# An antibody Fv against an LTXXQ motif protein

Our target was an LTXXQ motif family protein from Alphaproteobacteria, possibly just one domain of it. The site lay on its helices, where hydrophobic side chains sit among charged ones.

The target: MTRSPERQALLFRMEEARRQTQRQLDMIDRQITAKMTALVPSLGRRRSGYRRGKPPAPEAFLARYRSSLAAITAERQPEIDALARKLTRQEAAIAAFQARPEFNASARGPERECRHHRRERSAP

The starting Fv: VH: QVQLLESGGGLVQPGGSLRLSCAASGFDFSSRDMSWVRQAPGKGLEWVSGIEKGDGSTYYADSVKGRFTISRDNSKNTLYLQMNSLRAEDTAVYYCARIFSYKVLGYGIDYWGQGTLVTVSS VL: QSVLTQPPSASGTPGQRVTISCSGSSSNIDFSGASWYQQLPGTAPKLLIYKGNTRASGVPDRFSGSKSGTSASLAISGLQSEDEADYYCSAKDFFTRLWVFGGGTKLTVL

A model of the two together, with the target as the first chain:
Amino acid sequence: MTRSPERQALLFRMEEARRQTQRQLDMIDRQITAKMTALVPSLGRRRSGYRRGKPPAPEAFLARYRSSLAAITAERQPEIDALARKLTRQEAAIAAFQARPEFNASARGPERECRHHRRERSAP
Amino acid sequence: QVQLLESGGGLVQPGGSLRLSCAASGFDFSSRDMSWVRQAPGKGLEWVSGIEKGDGSTYYADSVKGRFTISRDNSKNTLYLQMNSLRAEDTAVYYCARIFSYKVLGYGIDYWGQGTLVTVSS
Amino acid sequence: QSVLTQPPSASGTPGQRVTISCSGSSSNIDFSGASWYQQLPGTAPKLLIYKGNTRASGVPDRFSGSKSGTSASLAISGLQSEDEADYYCSAKDFFTRLWVFGGGTKLTVL
Repeated sequence: MTRSPERQALLFRMEEARRQTQRQLDMIDRQITAKMTALVPSLGRRRSGYRRGKPPAPEAFLARYRSSLAAITAERQPEIDALARKLTRQEAAIAAFQARPEFNASARGPERECRHHRRERSAP
Repeated sequence: QVQLLESGGGLVQPGGSLRLSCAASGFDFSSRDMSWVRQAPGKGLEWVSGIEKGDGSTYYADSVKGRFTISRDNSKNTLYLQMNSLRAEDTAVYYCARIFSYKVLGYGIDYWGQGTLVTVSS
Repeated sequence: QSVLTQPPSASGTPGQRVTISCSGSSSNIDFSGASWYQQLPGTAPKLLIYKGNTRASGVPDRFSGSKSGTSASLAISGLQSEDEADYYCSAKDFFTRLWVFGGGTKLTVL
């Protein structure tokens, strides 16, 4: 690979920032999931004094689940939207960086430019 | 760069067994649900089996339940499908599939391997 | 368990709009929306749409998805010859946690 060590280090930092944004979205999803999991027993239950003889229909359960999920998600929606937009920008920036001519250095020149100079990077 | 590389396909007689492997790289394997999807020659896609991240809960299509076992080894970044009691109708290309599954962000298969061919024939 | 129903074929001419339908149930398509996959000849499938109407990264905006109750639809506007492929819908059932695919739609560009 003919890429410079400085450009590789920058790409690594850009990817680390993107991973951090993704982790924040994942955390919100886990928190919402945990809230929904805690609600499930109450969504499936009826007090026996008010509803006689039958468990709720699956479609009624689904409707209540969907409604609760929407309400809980709405409390976090501005944060989710901001992180999703940030993630999109980060992904676009990484793609643009990887497409730059210096990152993809022309095959015509890199061998000559690199072979005759001392190298600072160590071999792995 | 994400890679999913399936192996272990081949020719086997009815009643035989095969074990498929899928070597994953380029992403955090342990953080993803994974599945197998198959496609018989000239036919459509059929979901076969899935395994969740975390506790490793497994799920199977009715057509394979009791005969196939999905498993994963997170230390080796590898997904497996043990296929026993194979039948002619199991003949297909088997795809390793990476899943995203979120309450907020949705569900889908965001990366597919190239597939490995399993042929069950006498 | 549940089977998603797609028309076996669809066709259109370049520049036209084509829609492909997918019928499911209250616990799969109605609950979580469909995802849609394109399979070009001889290749693995590729994700187009998820969550009913969200395009995957890199998918042109002429592809769109929608959902009405237990039905989902994929629309392709500005049809191009490279859109000739098989298209599959898929959904996850809330109760069983199983994924299902539709039977696929072969799109021909005339």

Every structure and binding outcome here came from computation, not experiment. Numbering runs sequentially along each chain; binder residues carry VH or VL, and all others are the target's. Each step was compared with the working design, the best so far, and only gains were carried forward.

## The loops around the site

We began with aspartate in place of VH Gly54, a CDR-H2 residue with no steady target contact. In the model, this left the binder no better or worse at binding. The pose shifted, but the aspartate found no partner either.

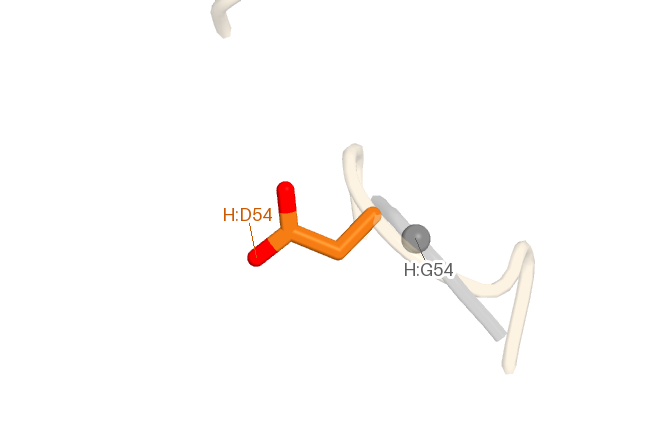
Aspartate in place of VH Gly54, with no target residue near enough to draw; close-ups show old side chains gray, new ones orange and target residues blue. Only one of the repeated predictions is pictured each time, with dashes for its possible hydrogen bonds; a bond that most other predictions lack is treated as absent in the text.

Step two put tyrosine in place of VL Asp30, methionine in place of VL Phe31 and glutamate in place of VL Phe94. The aspartate had grazed Arg66; both rings had lain against Leu62 and Tyr65, and VL Phe94 against Phe61 too. Together these produced no net change in predicted binding. Tyrosine and methionine both reached Leu62 and Arg66, while glutamate hydrogen-bonded to Tyr65, perhaps offsetting the lost rings.

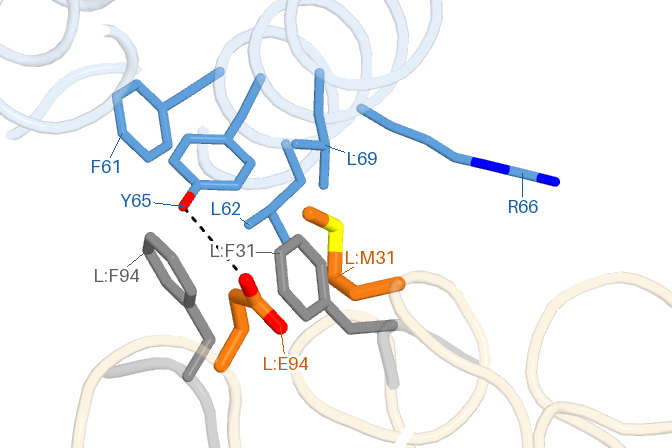
Methionine at VL 31 and glutamate at VL 94, with Phe61, Leu62, Tyr65 and Arg66.

## CDR-H3 and the surface around Asp29

Next came alanine in place of VH Tyr102 and leucine in place of VH Val104. The tyrosine had hydrogen-bonded to Asp26 and leaned on Asp29; the valine had touched Ile80 and bonded to Asp29 through its backbone. With both changes, binding would probably be compromised. The complex could not be modelled reliably; losing the Asp26 bond was one possible cause.

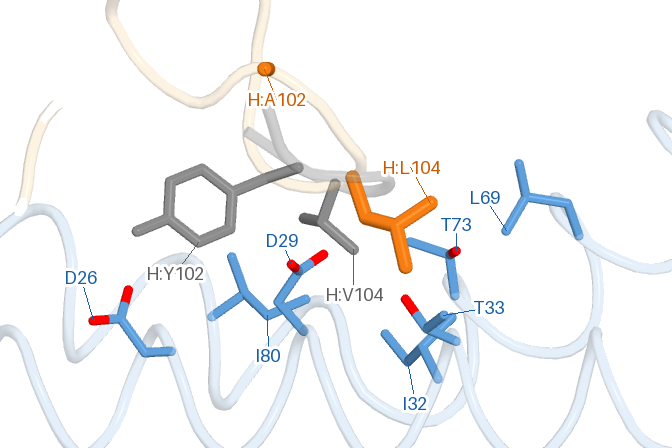
Alanine at VH 102 and leucine at VH 104, with Asp26, Asp29 and Ile80.

Step four tried isoleucine in place of VH Lys103, whose backbone bonded to Asp29, and alanine in place of VH Gly108, which had no steady contact. The prediction: a gain in affinity. In a shifted pose, isoleucine kept that bond and nestled against Ile32, Met36 and Leu69, while alanine brushed Pro124. Covering this hydrophobic patch plausibly helped, though neither change was tested alone. Both entered the working design.

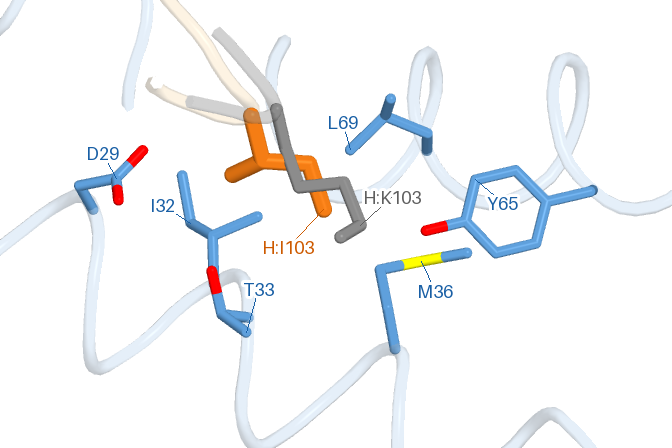
Isoleucine at VH 103, with Asp29, Ile32, Met36 and Leu69.

## The rim and the VL loops

We then had phenylalanine in place of VH Asp110, which rested on Pro124, and proline in place of VL Ser26, which skimmed Glu59 and Leu62. Modelled binding appeared neither better nor worse. The phenylalanine held no contact and proline only skimmed Leu62, suggesting these rim contacts mattered little.

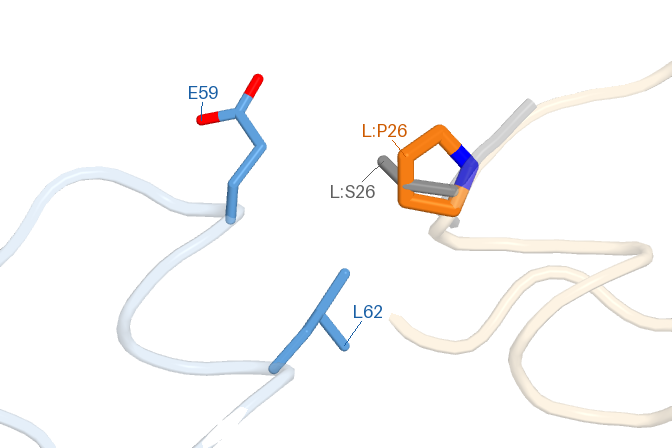
Proline at VL 26, with Glu59 and Leu62.

Step six put glycine in place of VL Asp30, by then salt-bridged to Arg66. This produced no net change in computed binding. Glycine bonded to Arg66 through its backbone, which may have compensated.

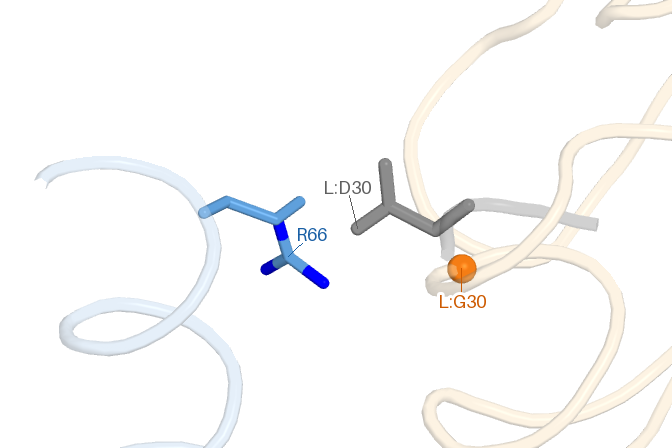
Glycine at VL 30, with Arg66.

Step seven stayed in VL: threonine in place of VL Ser27, leucine in place of VL Tyr50 and tyrosine in place of VL Phe95. The serine had grazed Leu62, the framework tyrosine had met Pro124, and the phenylalanine had covered Pro58, Phe61 and Leu62. Binding would probably be untouched. Leucine lost Pro124, threonine still grazed Leu62, and the new ring kept only Leu62, apparently enough here.

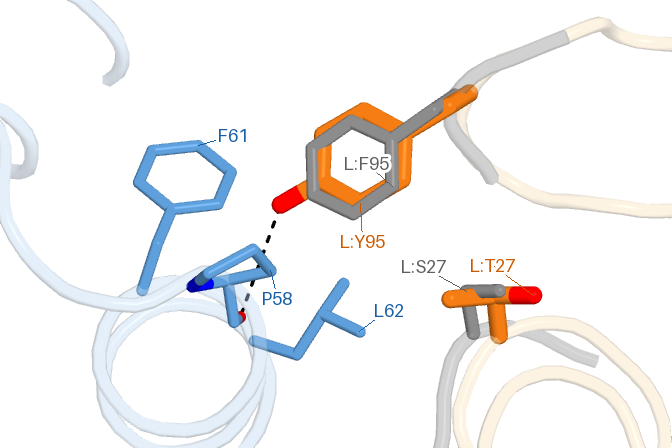
Tyrosine at VL 95 and threonine at VL 27, with Pro58, Phe61 and Leu62.

## Around Leu25, and across to CDR-L1

Step eight brought arginine in place of VH Phe100, histidine in place of VH Tyr102 and isoleucine in place of VH Val104. These had contacted, respectively, Ala123 and Pro124; Asp26 and Asp29; and Ile32, Thr73 and Ile80. The computed result: a gain in affinity. The pose moved, and arginine made no steady contact. Histidine kept the Asp26 hydrogen bond and added Leu25, while isoleucine settled against Leu25, Ile28 and Ile80. A closer fit around Leu25 may explain the gain, but the three shared the credit, and all were kept.

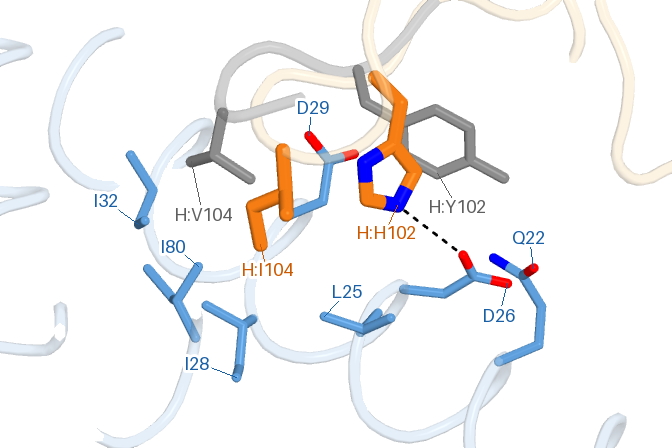
Histidine at VH 102 and isoleucine at VH 104, with Leu25, Asp26, Ile28 and Ile80.

Then came tyrosine in place of VL Ser32, which had no steady target contact. In the model, this left the binder better at binding. The tyrosine made no contact either, but VL Phe31 regained Leu62 and Tyr65, and VH Leu105 regained Leu25. It may have braced the neighbouring loops, and it joined the working design.

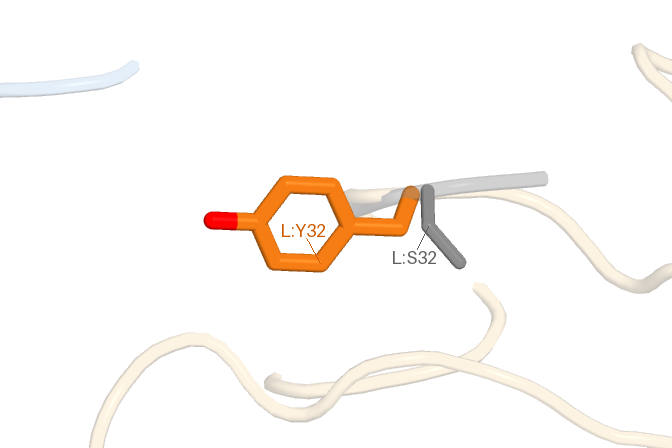
Tyrosine at VL 32, with no target residue near enough to draw.

Step ten put phenylalanine in place of VH Leu105, which lay against Leu25 and Leu87. This produced a loss in predicted binding. The ring kept both partners, but VH His102 lost Leu25, so the extra bulk may have crowded the loop.

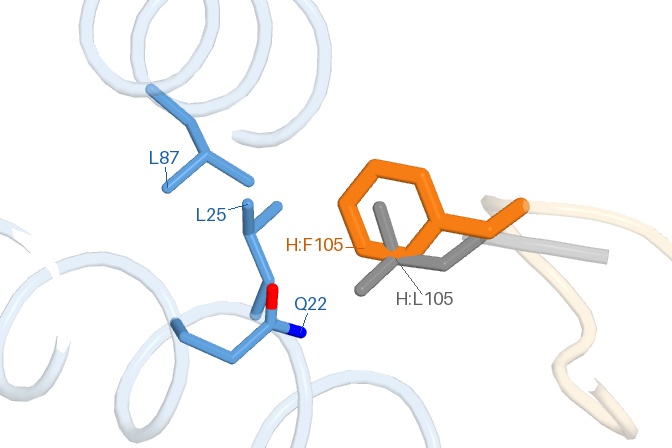
Phenylalanine at VH 105, with Leu25 and Leu87.

## The face around Leu62

Step eleven tried asparagine in place of VL Phe94 and glutamate in place of VL Phe95, rings that together covered Pro58, Phe61, Leu62 and Tyr65. Binding would probably be severely compromised. Neither polar replacement held a contact. Step two had tolerated a polar residue at VL 94, so losing the second ring, or both at once, likely exposed too much hydrophobic surface.

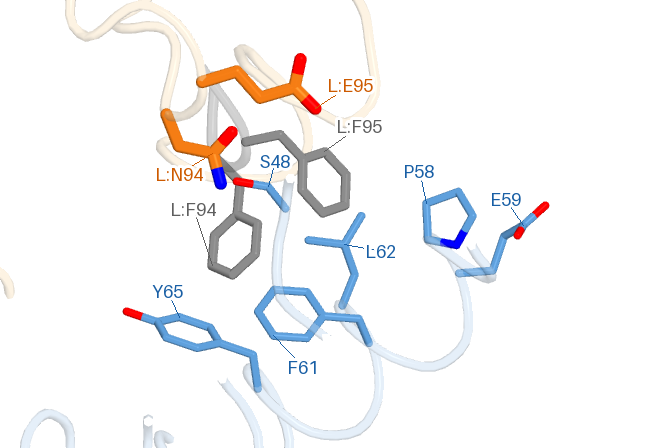
Asparagine at VL 94 and glutamate at VL 95, with Pro58, Phe61, Leu62 and Tyr65.

Next came tyrosine in place of VH Arg100, which brushed Gln22, and glutamate in place of VL Phe31, which lay across Leu62, Tyr65 and Arg66. The prediction: a large loss in affinity. Tyrosine still only brushed Gln22. Glutamate salt-bridged to Arg66 but gave up Tyr65, and CDR-H3 shed contacts as the pose shifted. The charge pair apparently could not replace hydrophobic packing, though the tyrosine may also have contributed.

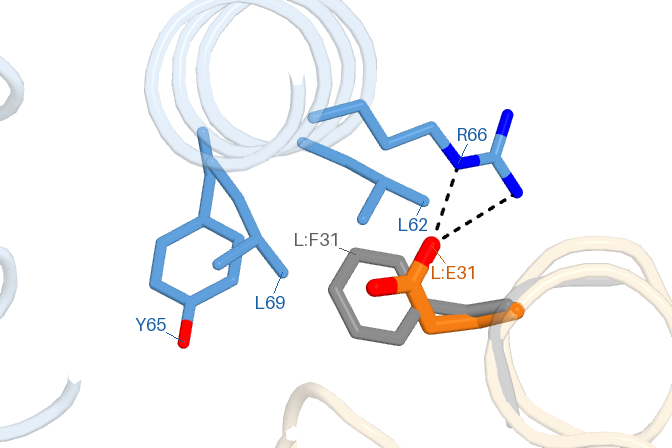
Glutamate at VL 31, with Leu62, Tyr65 and Arg66.

## Across both faces of the site

Step thirteen paired isoleucine in place of VH His102, the partner of Asp26, with tyrosine in place of VL Phe95, which touched Pro58 and Leu62. Modelled binding appeared far worse. No trustworthy pose emerged. That tyrosine had been tolerated earlier, so suspicion fell on isoleucine, whose side chain cannot hydrogen-bond.

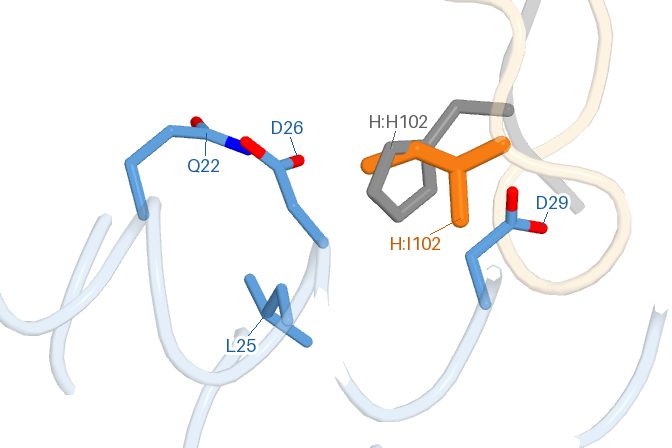
Isoleucine at VH 102, with Leu25, Asp26 and Asp29.

Step fourteen put tyrosine in place of VL Phe31 and threonine in place of VL Phe95; both rings had touched Leu62. This produced a large loss in computed binding. Tyrosine kept Tyr65 and Arg66, but neither newcomer held Leu62, and VL Asp30 lost its backbone bond to Arg66. Uncovering Leu62 was a likely cause.

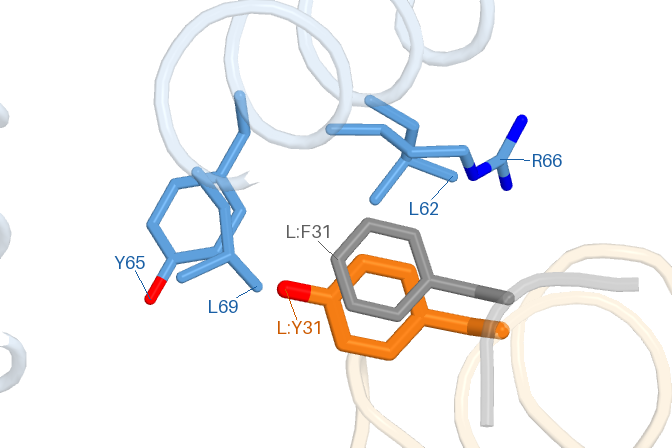
Tyrosine at VL 31, with Leu62, Tyr65 and Arg66.

We then had leucine in place of VH His102, bonded to Asp26, and glutamine in place of VL Asp30, held to Arg66 by backbone and salt bridge. Binding would probably be badly compromised. Leucine touched only Asp29, glutamine merely rested on Arg66, and VH Leu105 lost both partners. Since VL 30 had accepted other residues, the missing Asp26 bond seemed the likelier cause.

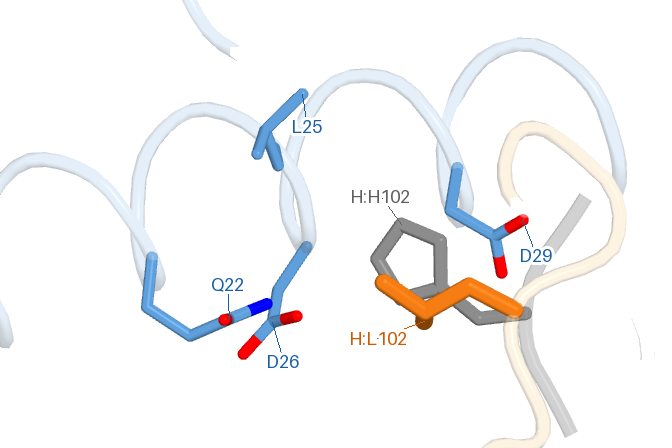
Leucine at VH 102, with Leu25, Asp26 and Asp29.

## The CDR-H3 backbone

Step sixteen combined glycine in place of VH Ser101, proline in place of VH Ile103 and valine in place of VH Leu105. The serine had grazed Asp29, the isoleucine's backbone had bonded to it, and the leucine had touched Leu25 and Leu87. The computed result: a large loss in affinity. The binder could not be placed reliably. Proline lacks the amide hydrogen to donate to Asp29, though all three changes could have reshaped the loop.

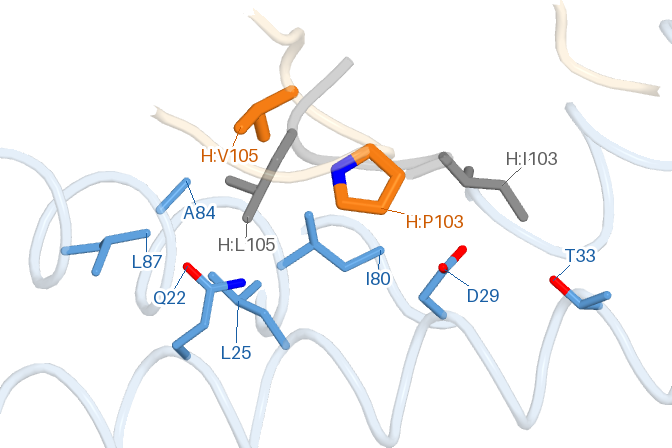
Proline at VH 103 and valine at VH 105, with Leu25, Asp29 and Leu87.

Step seventeen tried phenylalanine in place of VH His102 and proline in place of VH Ile103, which had bonded to Asp26 and Asp29 respectively. In the model, the binder appeared far worse at binding. Again no dependable pose was found, plausibly because neither aspartate kept its hydrogen-bond donor.

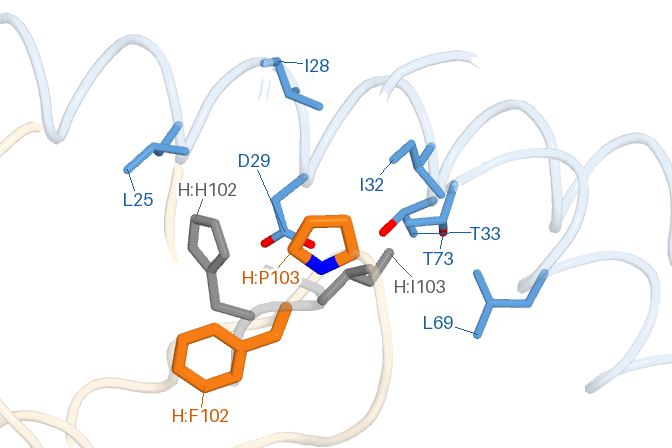
Phenylalanine at VH 102 and proline at VH 103, with Leu25, Asp29 and Ile32.

## What this target wants

The best design came from step nine, carrying VH Arg100, VH His102, VH Ile103, VH Ile104, VH Ala108 and VL Tyr32. It was predicted to bind far better than the start, with a confidently modelled interface.

Its sequence: VH: QVQLLESGGGLVQPGGSLRLSCAASGFDFSSRDMSWVRQAPGKGLEWVSGIEKGDGSTYYADSVKGRFTISRDNSKNTLYLQMNSLRAEDTAVYYCARIRSHIILGYAIDYWGQGTLVTVSS VL: QSVLTQPPSASGTPGQRVTISCSGSSSNIDFYGASWYQQLPGTAPKLLIYKGNTRASGVPDRFSGSKSGTSASLAISGLQSEDEADYYCSAKDFFTRLWVFGGGTKLTVL

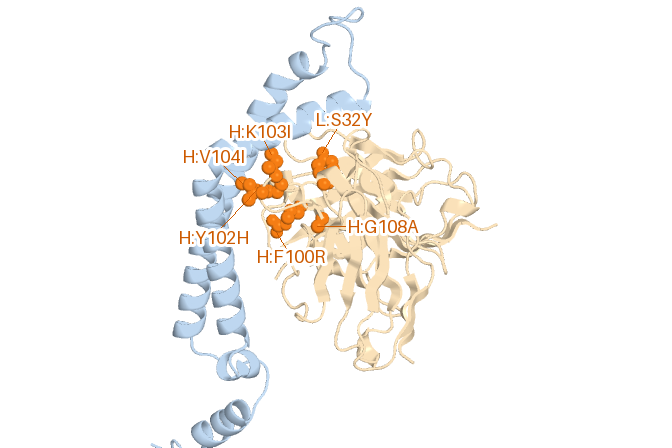
The final complex, target pale blue and binder pale orange, with side chains that differ from the start as orange spheres.

In CDR-H3, the predictions favored a hydrogen-bonding ring at VH 102 for Asp26, and a backbone at VH 103 able to bond to Asp29. They favored aliphatic side chains along the tip: isoleucine at VH 103 for Ile32 and Leu69, isoleucine at VH 104 for Leu25, Ile28 and Ile80, and leucine at VH 105 for Leu25 and Leu87.

On the other face, they favored phenylalanines at VL 31, 94 and 95 over Leu62 and its neighbours, with tyrosine at VL 32 as likely indirect support. VL 30, beside Arg66, was more forgiving.

They argued against phenylalanine at VH 105 and, from combined changes only, against nonpolar side chains at VH 102, proline at VH 103, and trading away hydrophobic cover on Leu62 and Tyr65 without making it up nearby.